The target is an ArnR1-like winged helix-turn-helix domain-containing protein from the Asgard group.

Target sequence: MIDNGETIESLVDRLGRTKRLILIELTKGEAGYKKLSKKLRIGLDTIRSHIKTGKHSNSLNQLGLIQQEERGWSITESGEKVLEILRKNPEYSSFFFDTTSMEKEN

Starting nanobody, numbered sequentially: EVQLQESGGGLVQAGGSLRLSCAASGSLSNVYRTGWYRQAPGKQREVVAVISRYGFEEYVDSVKGRFTISRDNAKNTVYLQMNSLKPEDTAVYYCNVLFRGRAGSEEWGKGTLVTVSS

A model of the two together, with the target as the first chain:
């Protein structure tokens, strides 16, 4: 296991809905805070807290599920393992395909 | 920069198989994700299958168990094996590559037509 002593299933259980949706959105491309805020319709401060800084719970970065790139965030190998479980969850399976990578960038 | 060219499309009877190839004109070493999309006449382009740089595969429900995505890093080529084809699989199939580093950096192929007759 990439997360020593903790199963991937246990790690998924620590993720609330917002963190799960952010992680799923990153399967569609690397993204920064502004793009994630716009696509998920969640405030910038909330996105930043779930991605990097944390507030009431560890952020996705603190959990090792995403890593910072030059101009955004990408999914780590541990994050991919968490996503395997989310793909099988009926509550979340439809979100993997509801926004397309065909959206243009300027 | 990198250009993508699909091949392997054609006319096939329902229940048949096809293997699509997506050849890249350059290295795919700096890939975040790559996948296959399809567009039927009058419909929006939809994802079919995606493979991450770590090898994790994702499929839309309608193709699970029938389609398999794979890649050959030595040949800079991505494949889609399509088995048990149905008329509703009829579409133009597109290869897509998302590159690491700059958000939104991607390339699309020109597409290959798959027609499945009943």
């Amino acid at each position: 296991m990439i997360d020593n002593g903790e199963t991937i299933e246990s790690l998924v259980d620590r993720l609330g809905r917002t963190k799960r949706l952010i992680l799923i959105e990153l399967t569609k491309g690397e993204a920064g805070y502004k793009k994630l805020s716009k696509k998920l319709r969640i405030g910038l401060d909330t996105i930043r807290s779930h991605i990097k800084t944390g507030k009431h719970s560890n952020s996705l970065n603190q959990l090792g599920l995403i890593q910072q790139e030059e101009r955004g965030w990408s999914i780590t190998e541990s994050g991919e393992k968490v996503l395997e479980i989310l793909r099988k969850n009926p509550e979340y399976s439809s979100f993997f395909f509801d926004t397309t990578s065909m959206e243009k960038e300027n | 920069e990198v250009q993508l060219q699909e091949s392997g499309g054609g006319l096939v009877q329902a229940g048949g198989s096809l293997r699509l190839s997506c050849a890249a004109s350059g290295s795919l070493s700096n890939v975040y994700r790559t996948g296959w999309y399809r567009q039927a006449p009058g419909k929006q382009r939809e994802v079919v299958a995606v493979i991450s740089r770590y090898g994790f595969e994702e499929y839309v429900d309608s193709v699970k168990g029938r389609f398999t995505i794979s890649r050959d890093n030595a040949k800079n080529t991505v494949y889609l094996q399509m088995n048990s084809l149905k008329p509703e699989d009829t579409a133009v199939y597109y290869c897509n590559v998302l590159f690491r580093g700059r958000a939104g950096s991607e390339e699309w192929g020109k597409g290959t037509l798959v027609t499945v007759s009943s």

All structures and binding effects described here are computed predictions, not measurements.

## Step 1: Positions 59 and 106

Problem: Binder Y59 in CDR2 grazes target F97, while E106 in CDR3 has no stable contact. What do Y59I and E106Q do together?

Solution: They are predicted to improve binding and enter the running best. I59 still only grazes F97, but Q106 packs against target E105. Removing a negative charge near that glutamate may help, though neither change is tested alone.

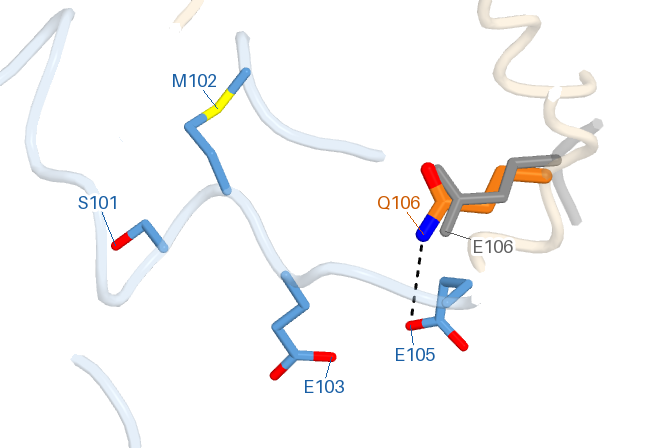
E106Q near target M102 and E105, with the old side chain gray, the new one orange and target residues blue. Dashes in these pictures mark polar contacts in a single prediction; only those that persist from model to model count as bonds in the text.

## Step 2: Positions 33 and 99

Problem: Binder R33 in CDR1 packs against target T27, hydrogen-bonds to its backbone and forms a salt bridge with E80. Binder F99 in CDR3 brushes target E30. How do R33I and F99H fare?

Solution: The pair is predicted to be very harmful, and no reliable pose emerges. Isoleucine cannot supply arginine's polar contacts, a plausible cause, although F99H may contribute.

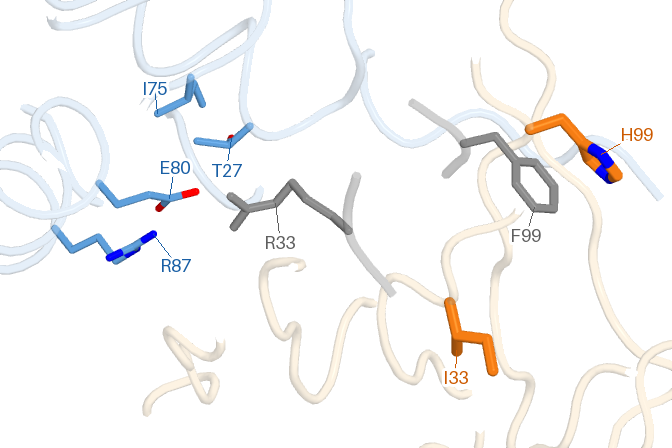
R33I and F99H laid onto the earlier pose, with target T27 and E80.

## Step 3: Position 103

Problem: Binder A103 in CDR3 rests against target R71. What follows from A103G?

Solution: This change is predicted to be helpful and joins the running best. G103 only skims target E30, K35 and R71, while binder Y32 gains packing against target I75. Glycine's flexibility may let the loop settle more comfortably.

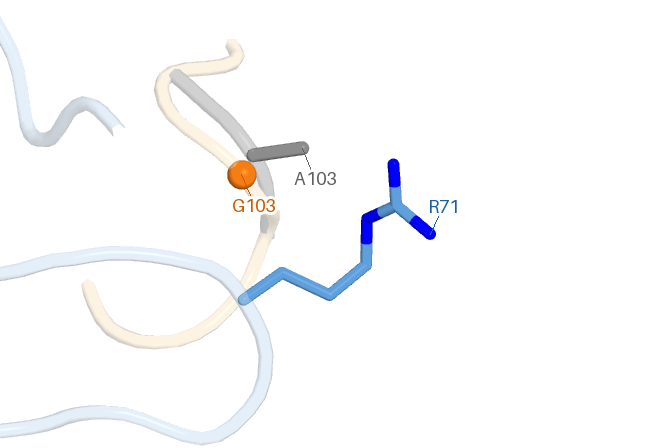
A103G beside target R71.

## Step 4: Positions 100 and 104

Problem: In CDR3, binder R100 forms a salt bridge with target E69, and G104 lightly touches target E30 and K35. What about R100N with G104V?

Solution: Together they are predicted to impair binding. N100 packs against E30 but loses the bridge, and V104 has no lasting contact. Either the missing charge or a stiffer loop could be responsible.

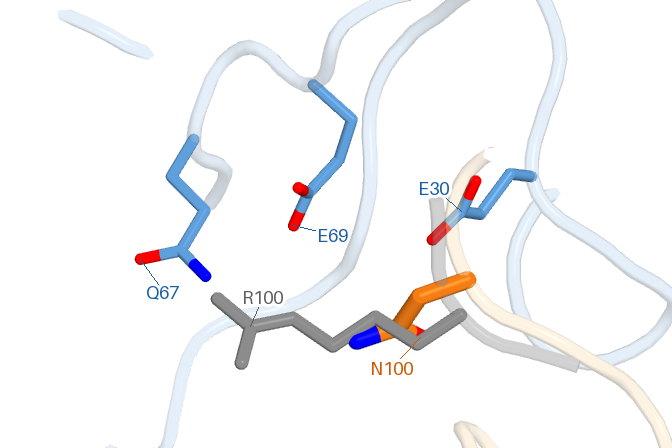
R100N with target E30, Q67 and E69.

## Step 5: Position 101

Problem: The backbone of binder G101 in CDR3 hydrogen-bonds to target E30. What does G101A do?

Solution: It is predicted to be harmless but brings no gain, so the running best stands. A101 keeps the bond, which needs no side chain, and its methyl group apparently fits.

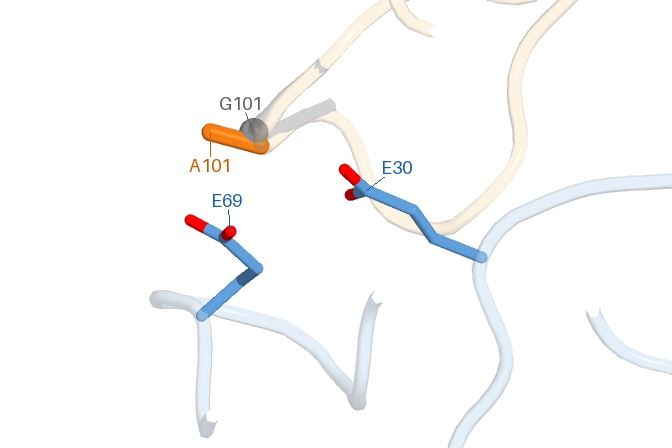
G101A near target E30 and E69.

## Step 6: Positions 33 and 99

Problem: Binder R33 engages target T27 and E80, while F99 grazes target E30. What happens with R33H and F99R?

Solution: They are predicted to impair binding severely. H33 keeps the bond to T27's backbone but loses the packing and salt bridge, and R99 finds no steady partner. Binder contacts with target T99 also disappear. A new bridge from binder R100 to E30 apparently cannot compensate.

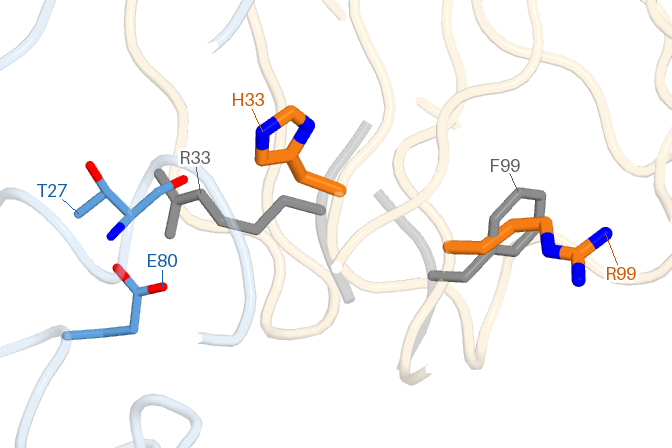
R33H and F99R, with target T27 and E80.

## Step 7: Positions 32 and 56

Problem: Binder Y32 in CDR1 hydrogen-bonds to the backbone of target L26 and I75 and packs against G29, E30, S74 and I75. Binder F56 in CDR2 lies on the target helix bearing E77, E80, K81 and E84. How do Y32F and F56Y fare?

Solution: This pair is predicted to be very harmful, leaving no trustworthy pose. Phenylalanine lacks the hydroxyl that probably anchors Y32, though the hydroxyl added at 56 may also matter.

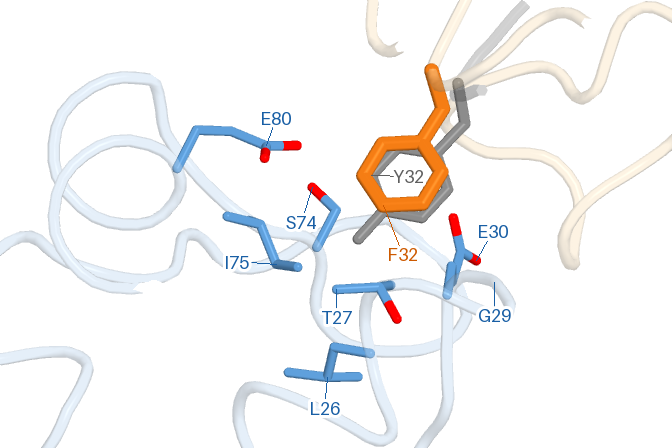
Y32F among target L26, G29, E30, S74 and I75.

## Step 8: Position 54

Problem: Binder Y54 in CDR2 packs against target T76 and E77. What is the effect of Y54K?

Solution: The change is predicted to impair binding greatly, and the complex cannot be placed with confidence. Despite the nearby glutamates, a broad ring seems to suit this surface better than a flexible, positive chain.

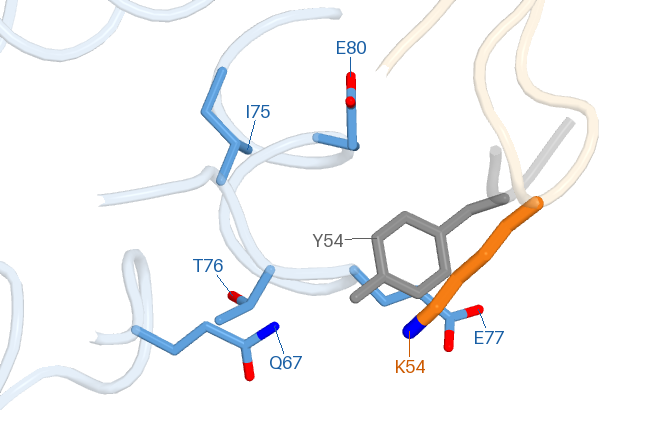
Y54K laid onto the earlier pose, near target T76, E77 and E80.

## Step 9: Positions 98 and 100

Problem: Binder L98 in CDR3 packs against target K28, G29 and M102, and R100 pairs with target E69. What do L98Y and R100L do?

Solution: The combination is predicted to be harmful. Y98 retains the G29 contact and hydrogen-bonds to target K35. L100 merely packs against E69, whose salt bridge passes to binder R53. That replacement may be a poorer one, or lost contacts with target T99 may matter.

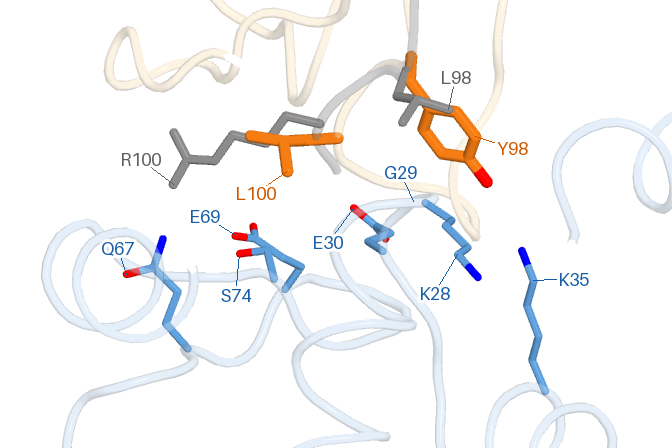
L98Y and R100L, with target G29, K35 and E69.

## Step 10: Position 56

Problem: Binder F56 lies across target E77, E80, K81 and E84. How does F56W fare?

Solution: Tryptophan is predicted to be very harmful, with no dependable pose. Its larger ring may not fit against this helix.

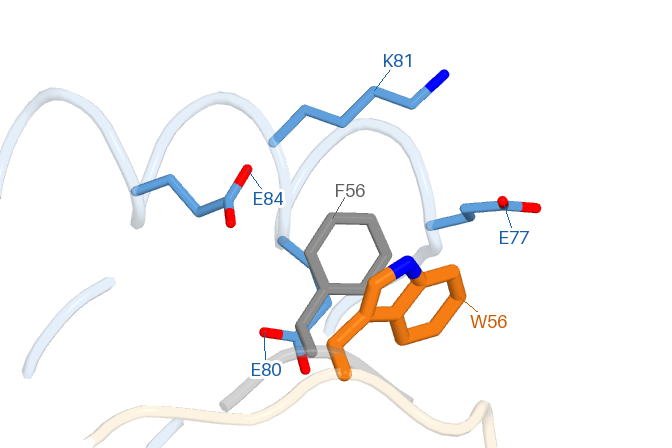
F56W laid onto the earlier pose, beside target E77, E80, K81 and E84.

## Step 11: Position 33

Problem: Binder R33 contacts target T27 and forms a salt bridge with E80. What does R33N do alone?

Solution: It is predicted to impair binding sharply. N33 hardly reaches T27, the bridge is gone, and contacts with target I75 and T99 fall away. This isolates position 33, suggesting that arginine's reach and charge support this pose.

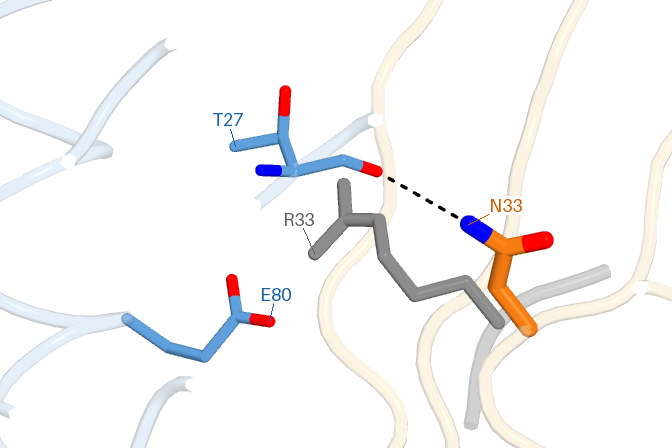
R33N with target T27 and E80.

## Step 12: Positions 56 and 100

Problem: Binder F56 covers the helix around target E80, and R100 pairs with target E69. What follows from F56Y with R100A?

Solution: These changes are predicted to impair binding. Y56 keeps phenylalanine's contacts, whereas A100 only brushes target E30 and E69, leaving binder R53 to take over the bridge. Losing R100 is the likelier cause. Since the pose survives with Y56, Y32F also becomes the stronger suspect in step 7.

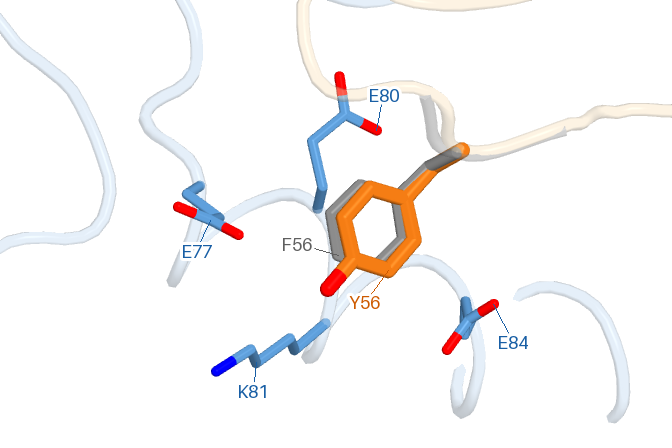
F56Y beside target E77, E80, K81 and E84.

## Step 13: Positions 56 and 99

Problem: Binder F56 spans target E77, E80, K81 and E84, while F99 skims E30. What about F56V and F99I?

Solution: The pair is predicted to be harmful. V56 reaches only E80 and E84, and I99 still skims E30. CDR3 gains backbone hydrogen bonds with target R71 and E30, but reduced coverage of the helix may outweigh them.

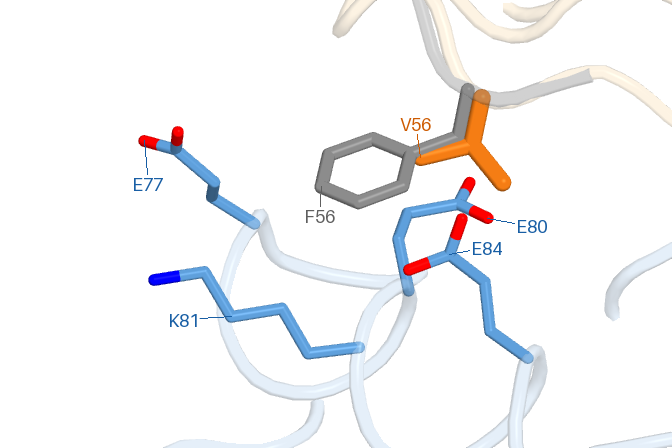
F56V with target E77, E80, K81 and E84.

## Step 14: Position 53

Problem: Binder R53 in CDR2 has only faint contact with target Q67, E69, S74 and I75. What does R53L do?

Solution: Leucine is predicted to impair binding, and it makes no stable contact. Such faint contacts explain little, though longer-range attraction between arginine and E69 may be lost.

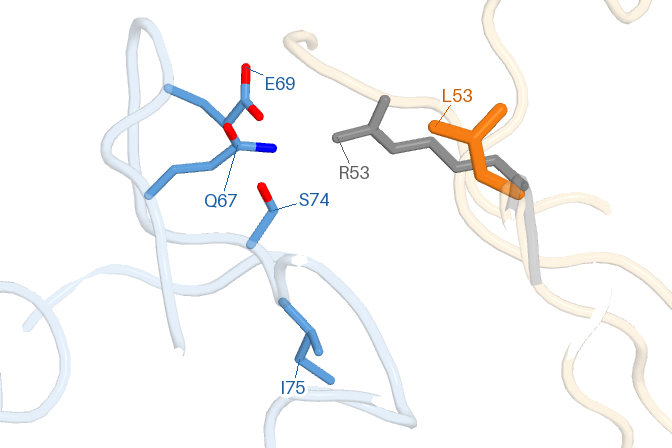
R53L near target Q67, E69, S74 and I75.

## Step 15: Positions 52 and 102

Problem: Binder S52 in CDR2 grazes target E80, and R102 in CDR3 grazes target E30. How do S52L and R102T fare?

Solution: Together they are predicted to be helpful, giving a new running best. L52 packs against target T27 and E80, while T102 brushes E30 and R71. The pose shifts: binder R33 loses its bridge to E80, which now hydrogen-bonds to the backbone of binder R53 and Y54. Leucine may fill a gap and favor this arrangement, but its effect cannot be separated from R102T.

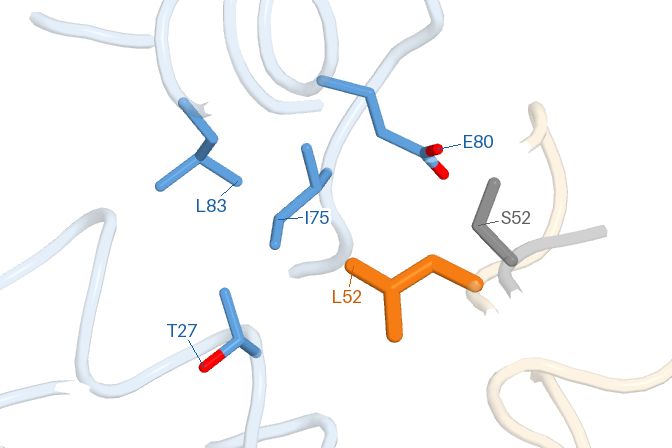
S52L with target T27, E80 and L83.

## Step 16: Position 98

Problem: Binder L98 now only lightly touches target K28 and G29. What is the effect of L98Q?

Solution: Glutamine is predicted to be harmless, without real benefit, and is not kept. It hydrogen-bonds to K28's backbone, perhaps gaining only about as much as it gives up in bonds to water.

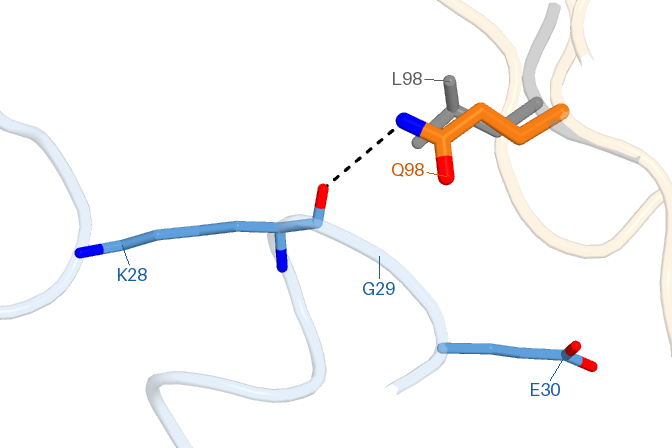
L98Q near target K28, G29 and E30.

## Step 17: Positions 32 and 52

Problem: Binder Y32 bonds to the backbone of target L26 and I75, and L52 packs against target T27 and E80. What do Y32L and L52K do?

Solution: They are predicted to impair binding severely. The pose moves, and L32 keeps only packing against target E30. K52 forms a salt bridge with E80 but sits near the like-charged target R87, while binder R53 and Y54 lose their backbone bonds to E80. Either change could account for the result.

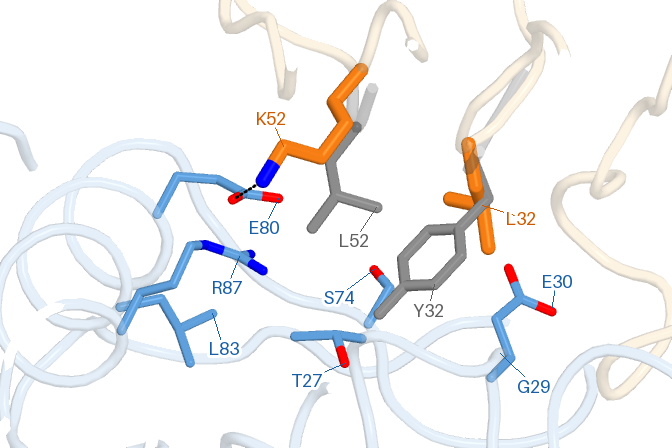
Y32L and L52K, with target E30, E80 and R87.

## What this target wants

The overall best comes from step 15 and carries S52L, Y59I, R102T, A103G and E106Q. It is predicted to bind far better than the start, with a confidently modelled interface.

Final sequence: EVQLQESGGGLVQAGGSLRLSCAASGSLSNVYRTGWYRQAPGKQREVVAVILRYGFEEIVDSVKGRFTISRDNAKNTVYLQMNSLKPEDTAVYYCNVLFRGTGGSQEWGKGTLVTVSS

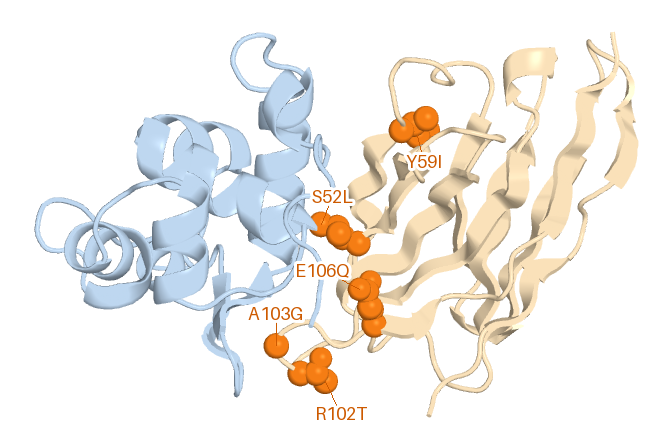
The final complex, with the target pale blue, the binder pale orange and side chains differing from the start as orange spheres.

The predictions favor tyrosine at binder position 32, bonding to the backbone of target L26 and I75. In CDR2, they favor leucine at 52, an aromatic ring at 54 and phenylalanine at 56, with the loop's backbone hydrogen-bonding to target E80. Binder E58 pairs with target R87, and V47, V50 and V60 provide nonpolar packing against target F97.

Arginine is favored at binder position 100, opposite target E69, and at 53 and 33, although R33 ends up packing against target K28 rather than pairing with E80. Glycine suits 103, while 98 and 101 tolerate some variation.

The predictions argue against replacing those arginines, removing Y32's hydroxyl, or placing tryptophan at 56 or lysine at 54. Valine at 56 and lysine at 52 also look unfavorable, though each is tested only alongside another change.